Client: How does a small helical binder cover a greasy patch while accommodating the charged and polar groups around it? That is the problem at this site on a SocA family antitoxin, from a type VI toxin-antitoxin system of Sphingomonadaceae.

The target: MSYDARAVANCIIDLSLEYDQQLTHLSLQKILYFVHGKYLIVSGFPLVGGHFEAWQYGPVHPLIFSSFKKTRGRPITEKAKRTDLLSGEEREIEPIEDKNIRLFIRVNSAHFLKLSAGRLVDLSHAKGSPWDILTKRDSNSRVFGDRITNEIIKKYFNRHIVPIRDQPSCGEPIDEQPPSRD

The starting 64-residue minibinder: QSREAEILLAFIASMLAEAEAAEDDDMIDQVIELAEEVIEEGELSEEIARKIRELIRKYRRRRR

The two are predicted to dock like this:
Amino acid sequence: MSYDARAVANCIIDLSLEYDQQLTHLSLQKILYFVHGKYLIVSGFPLVGGHFEAWQYGPVHPLIFSSFKKTRGRPITEKAKRTDLLSGEEREIEPIEDKNIRLFIRVNSAHFLKLSAGRLVDLSHAKGSPWDILTKRDSNSRVFGDRITNEIIKKYFNRHIVPIRDQPSCGEPIDEQPPSRD
Amino acid sequence: QSREAEILLAFIASMLAEAEAAEDDDMIDQVIELAEEVIEEGELSEEIARKIRELIRKYRRRRR
């Protein structure tokens, strides 16, 4: 029903390379979340397997974080792979076979690839969105790390609308780190 | 299969409606190009392909 997050991410990476668009790990995470959320509200079914978490710069998929954290804000030039636990060998991630699913990922990603990292973060932080609801504690404080469930995405994803601004609220971040688990 | 094709149709319709509401003519043009790619590359029934073509025609006419 859902797909390996790395297989979906690899579709987005392929498109970025085809368009000669630089794509950072941070931007990939936001685009992956938005593609997943749009698929969920249009179809009622999850696209991306695993889960997203609400971090400081928006939603993050932990498996994708592990796959790309070494890029540290540099553009991604290689697709995700898996490591065989027993042999230590790297293996390719099986591509998504359904042509219409690949097209959905492609056409959704094309729009978001044109946005800067800061614009993607602003969109992910939209008031009333899953991120906003899950992180807010009071008027001036936030706590990060909670899971963003598909149920919450279904209910609040339509809130990802923000006015275009001259400057993104968080600047143009290039990297992010896991929140403290205190 | 047919579900995935209906999802593509619904997504294209959603994007066109959003772009129209925002009066974003460049986005309308971009979505039309994406919709044409879906018709060429997708595994669509004739009914779904026809509906996508109708959307393209409607929004291309309004755009101009």

Consultant: Bear in mind that every structure and outcome here is computed, not measured. Substitutions are in the binder, and each variant is built on and compared with the best design so far.

Client: Loop residues Q1 and L44 graze target N100, and Q1 also brushes D98. Does Q1Y/L44I make a better or worse binder?

Consultant: A worse one, by prediction. No reliable pose emerges, and such faint contacts don't explain why.

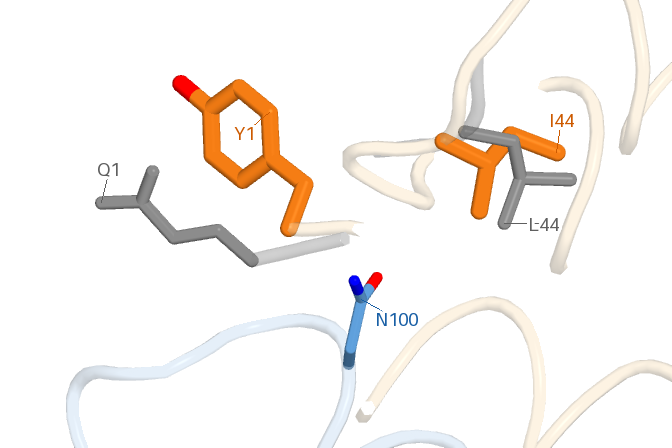
Q1Y/L44I near target N100, with old side chains gray, new ones orange and target residues blue. Dashes in these pictures mark polar contacts in a single prediction; the description keeps to bonds found in a majority of the models.

Client: E4 touches target I101 near the like-charged D98, L34 meets V107, and E43 rests on K99 with a backbone hydrogen bond to N100. Which way does E4P/L34V/E43V shift affinity?

Consultant: Downward, as modelled, with placement uncertain. Proline may disturb the first helix, though all three substitutions could contribute.

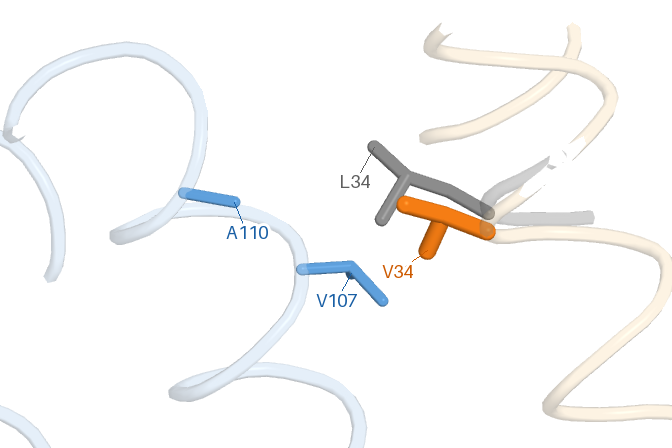
L34V overlaid on the earlier pose, beside target V107 and A110.

Client: L8 nestles against target N100, L103 and F104, while E41 meets L103. L8T/E41W: good idea or bad?

Consultant: Bad; predicted binding drops sharply, leaving no dependable pose. Threonine probably covers that greasy patch poorly, and tryptophan may crowd its edge.

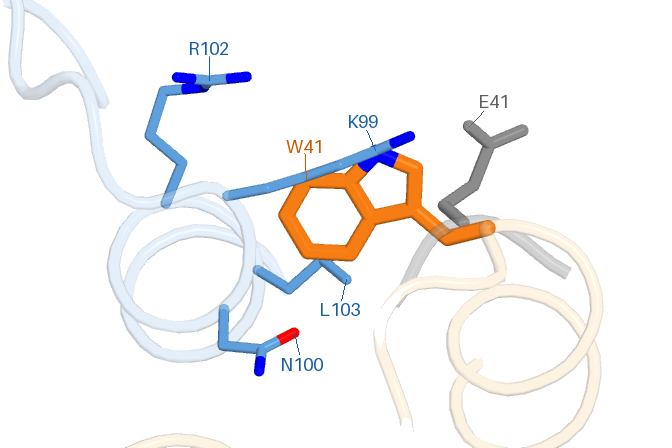
E41W overlaid on the earlier pose, near target K99, N100, R102 and L103.

Client: E41G/E43K replaces the glutamates lying against target L103 and K99, respectively. Better or worse?

Consultant: Predicted binding is worse, and the pose is unresolved. Glycine may loosen the second helix, while lysine could repel target K99.

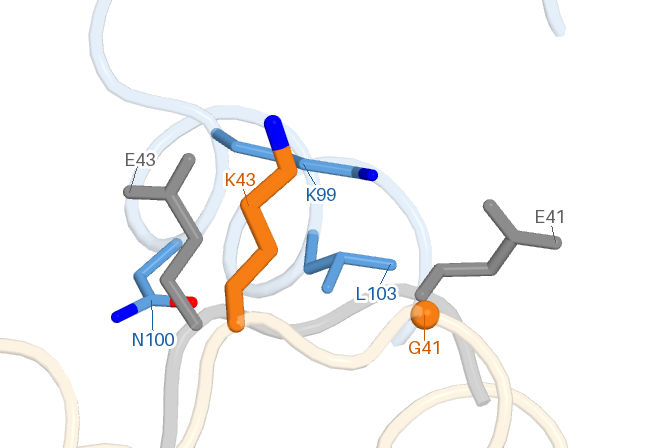
E41G/E43K overlaid on the earlier pose, near target K99, N100 and L103.

Client: Q1 skims target D98 and N100, and M15, in the first helix, hardly reaches H111. Where does Q1S/M15Q take affinity?

Consultant: Far upward in the prediction, making this the best design so far. Q15 hydrogen-bonds to target K38, while S1 has no lasting contact. The new polar pairing may help, but neither substitution is tested alone.

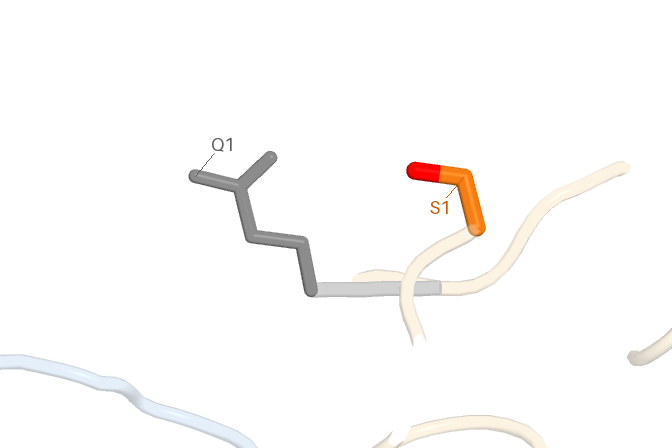
Q1S, with the old binder overlaid on the new pose and no target residue close enough to show.

Client: E4 touches target I101, F11 lies against K38, F104, V107 and N108, and Q30 has no steady partner. Is E4N/F11L/Q30L a good idea?

Consultant: Yes; computed affinity rises, and all three carry forward. N4 keeps target I101 and hydrogen-bonds to D98, L11 retains the ring's partners, and L30, on the second helix, reaches A110 and H111. Binder Q15 switches to target N108, while S14 and E18 regain their starting hydrogen bond and salt bridge with target K38. Less charge repulsion and wider nonpolar coverage plausibly contribute.

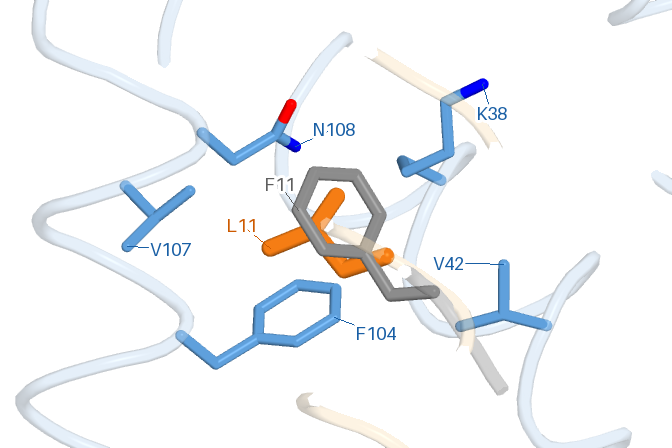
F11L among target K38, V42, F104, V107 and N108.

Client: E37 forms a salt bridge with target R106, and L44 brushes N100. Is the binder better or worse with E37D/L44N?

Consultant: Much worse, as predicted. D37 only grazes target L103 and R106, and N44 still skims N100. Aspartate keeps the charge but seems too short for the bridge.

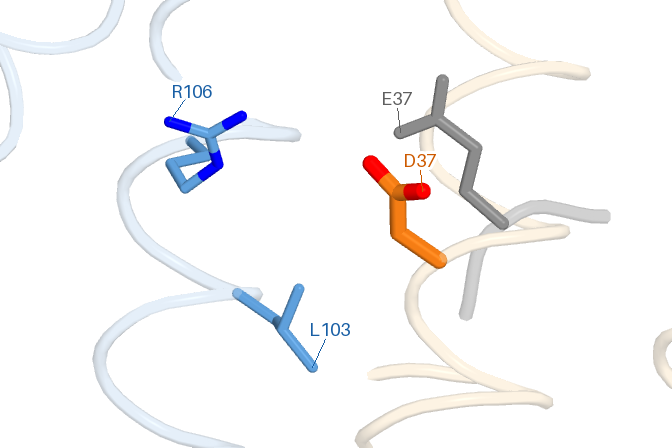
E37D beside target L103 and R106.

Client: L8 sits against target N100, L103 and F104, and loop residue G42 brushes the first two. Which direction for L8M/G42K?

Consultant: Steeply downward in expected affinity, with no trustworthy pose. Methionine may fit less snugly, or the loop may need glycine's backbone freedom.

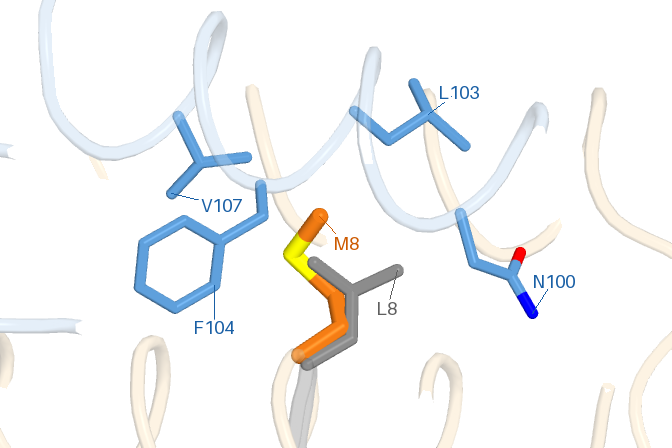
L8M overlaid on the earlier pose, among target N100, L103, F104 and V107.

Client: R3 leans on target F45, while E41 now just grazes K99 and L103. R3E/E41A: good or bad?

Consultant: Bad; modelled binding falls a long way, and placement is uncertain. Losing arginine's contact with the aromatic ring is one possible cause.

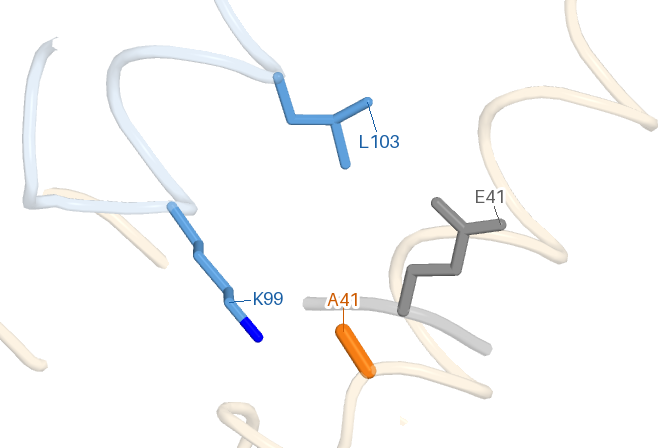
E41A near target K99 and L103.

Client: Q15 hydrogen-bonds to target N108, while binder L16 has no stable target contact. Does Q15V/L16D improve or weaken binding?

Consultant: It is predicted to weaken it greatly, without a clear pose. Valine's side chain cannot make that bond, and aspartate might destabilize the binder's own fold.

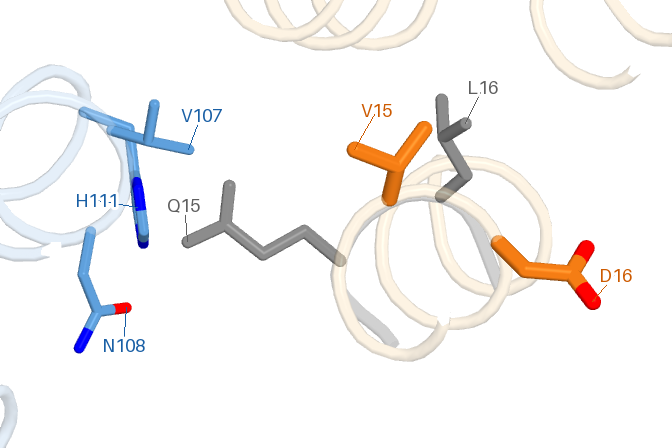
Q15V/L16D overlaid on the earlier pose, near target V107, N108 and H111.

Client: L34 touches target V107 and A110, and E43 meets K99 and N100. How does L34F/E43Q move affinity?

Consultant: Sharply down, by prediction. F34 adds target L15, Y19 and R106, but binder L30 loses H111. Q43 keeps the backbone bond to target N100 but leaves K99. The larger ring may shift the helix, so extra contacts need not mean a better fit.

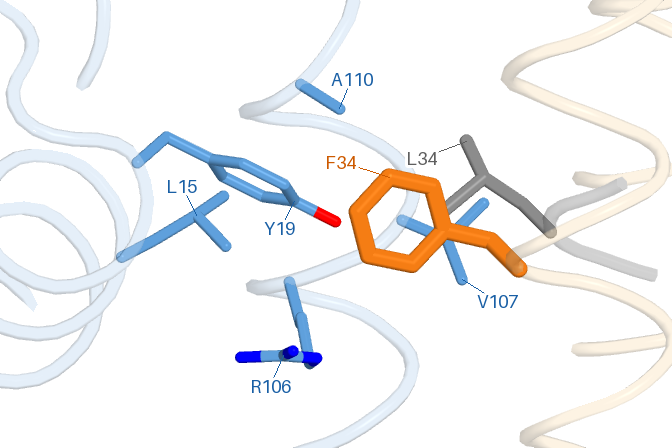
L34F among target L15, Y19, R106, V107 and A110.

Client: L11 contacts target K38, F104, V107 and N108, Q15 bonds to N108, and L30 covers A110 and H111. Is L11M/Q15M/L30F a good move?

Consultant: No; computed binding drops. M11 loses target K38, M15 trades the hydrogen bond for contact with V107, and F30 exchanges H111 for K114. The new packing apparently doesn't repay those losses.

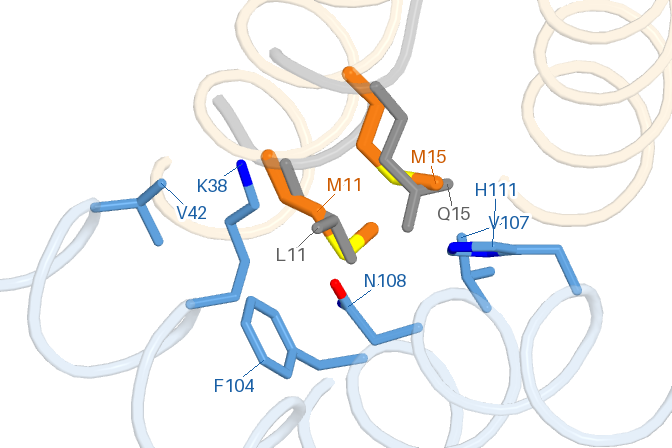
L11M/Q15M among target K38, F104, V107, N108 and H111.

Client: I7 fits against target Y39, S43 and F104, E18 pairs with K38 and touches I161, and E43 meets K99 and N100. Better or worse with I7Y/E18F/E43H?

Consultant: Far worse in the prediction, with no settled pose. Tyrosine may be too bulky there, and phenylalanine cannot form the salt bridge.

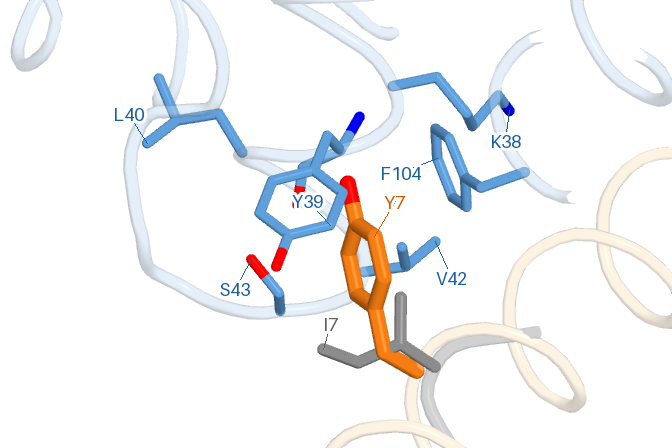
I7Y overlaid on the earlier pose, near target Y39, V42, S43 and F104.

Client: L30 rests on target A110 and H111, and E43 on K99. Which way does L30V/E43R send affinity?

Consultant: Downward, as modelled. V30 touches target Y19 instead, and R43 keeps the backbone bond to N100 but puts positive charge beside K99. Binder N4 also loses target D98 and I101. Repulsion and shifted packing may outweigh a new salt bridge from binder D24 to target K114.

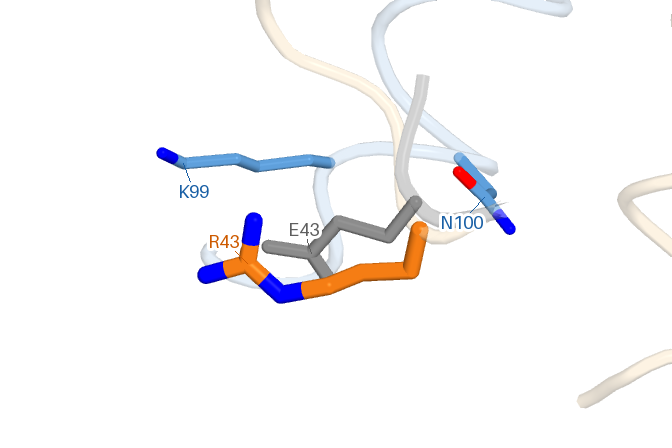
E43R beside target K99 and N100.

Client: S1 now skims target D98 and N100, L8 meets N100, L103 and F104, and E18 bridges to K38. S1A/L8V/E18D: good or bad?

Consultant: Bad; predicted binding declines. A1 grazes target N100, V8 keeps only F104, and D18 has no steady partner. The shorter side chains at 8 and 18 probably lack the reach.

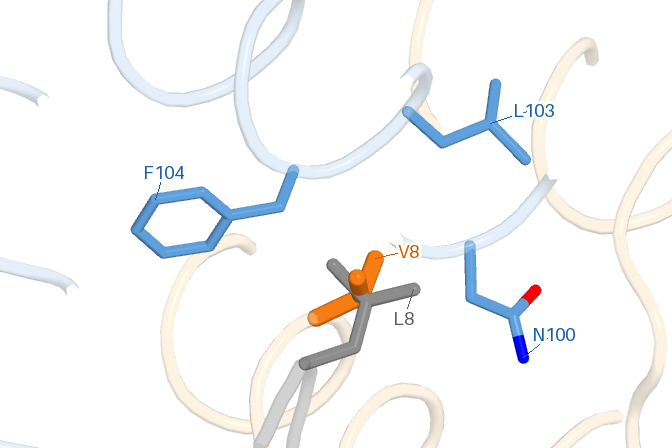
L8V beside target N100, L103 and F104.

Client: A5 brushes target N100, and I7 contacts Y39, S43 and F104. Does A5T/I7V give a better or worse binder?

Consultant: A much worse one, by prediction. T5 still only brushes target N100, while V7 gains V42 but loses Y39 and S43. Binder Q15 trades target N108 for the backbone of V107, and the second helix loses some packing. A small trim may therefore reseat the whole binder.

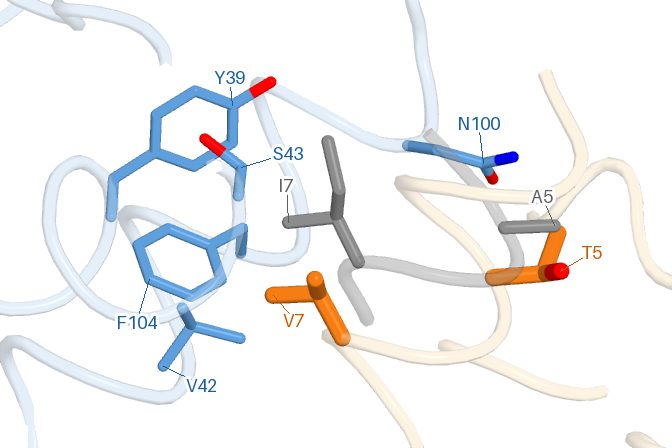
A5T/I7V near target Y39, V42, S43, N100 and F104.

Client: In the second helix, M27 touches target H111, and V31 has no steady target contact. Where does M27F/V31T take affinity?

Consultant: Upward, as computed, so both are kept. F27 lies against target H111, and T31 still lacks a steady partner there. Binder Q15 adds packing on target V107 and a hydrogen bond to its backbone, while L34 loses A110. An aromatic ring may suit the histidine, though its effect cannot be separated from threonine's.

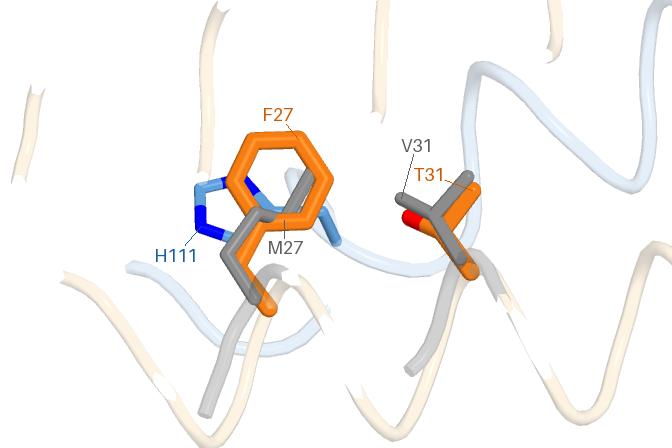
M27F/V31T with target H111.

Client: Which design comes out best overall?

Consultant: The one carrying Q1S/E4N/F11L/M15Q/M27F/Q30L/V31T. It is predicted to bind far better than the start, with a confidently modelled interface.

Its sequence: SSRNAEILLALIASQLAEAEAAEDDDFIDLTIELAEEVIEEGELSEEIARKIRELIRKYRRRRR

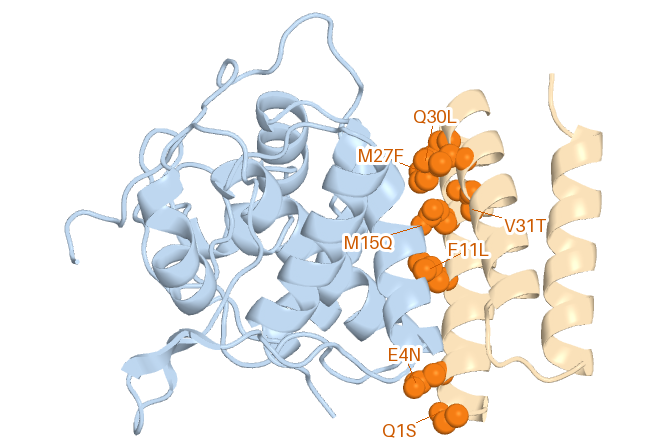
The final complex, with the target pale blue, the binder pale orange and substituted side chains as orange spheres.

Client: So what does this target want from a binder?

Consultant: The predictions favor a medium-sized aliphatic core: binder I7, L8 and L11 around target F104, with L34 on V107 and V38 on L103. Binder L30 and aromatic F27 extend that coverage over target H111.

Around the core, they favor polar side chains of the right length. Naming the binder's residue first, the pairs are R3 with F45, N4 with D98, S14 and E18 with K38, Q15 with V107 and N108, E37 with R106, and E43 with K99 and N100.

They disfavor shrinking binder positions 7 or 8, shortening the glutamates at 18 or 37, placing rings at 7 or 34, and putting positive charge at 43. Every variant combines substitutions, so each preference remains an inference.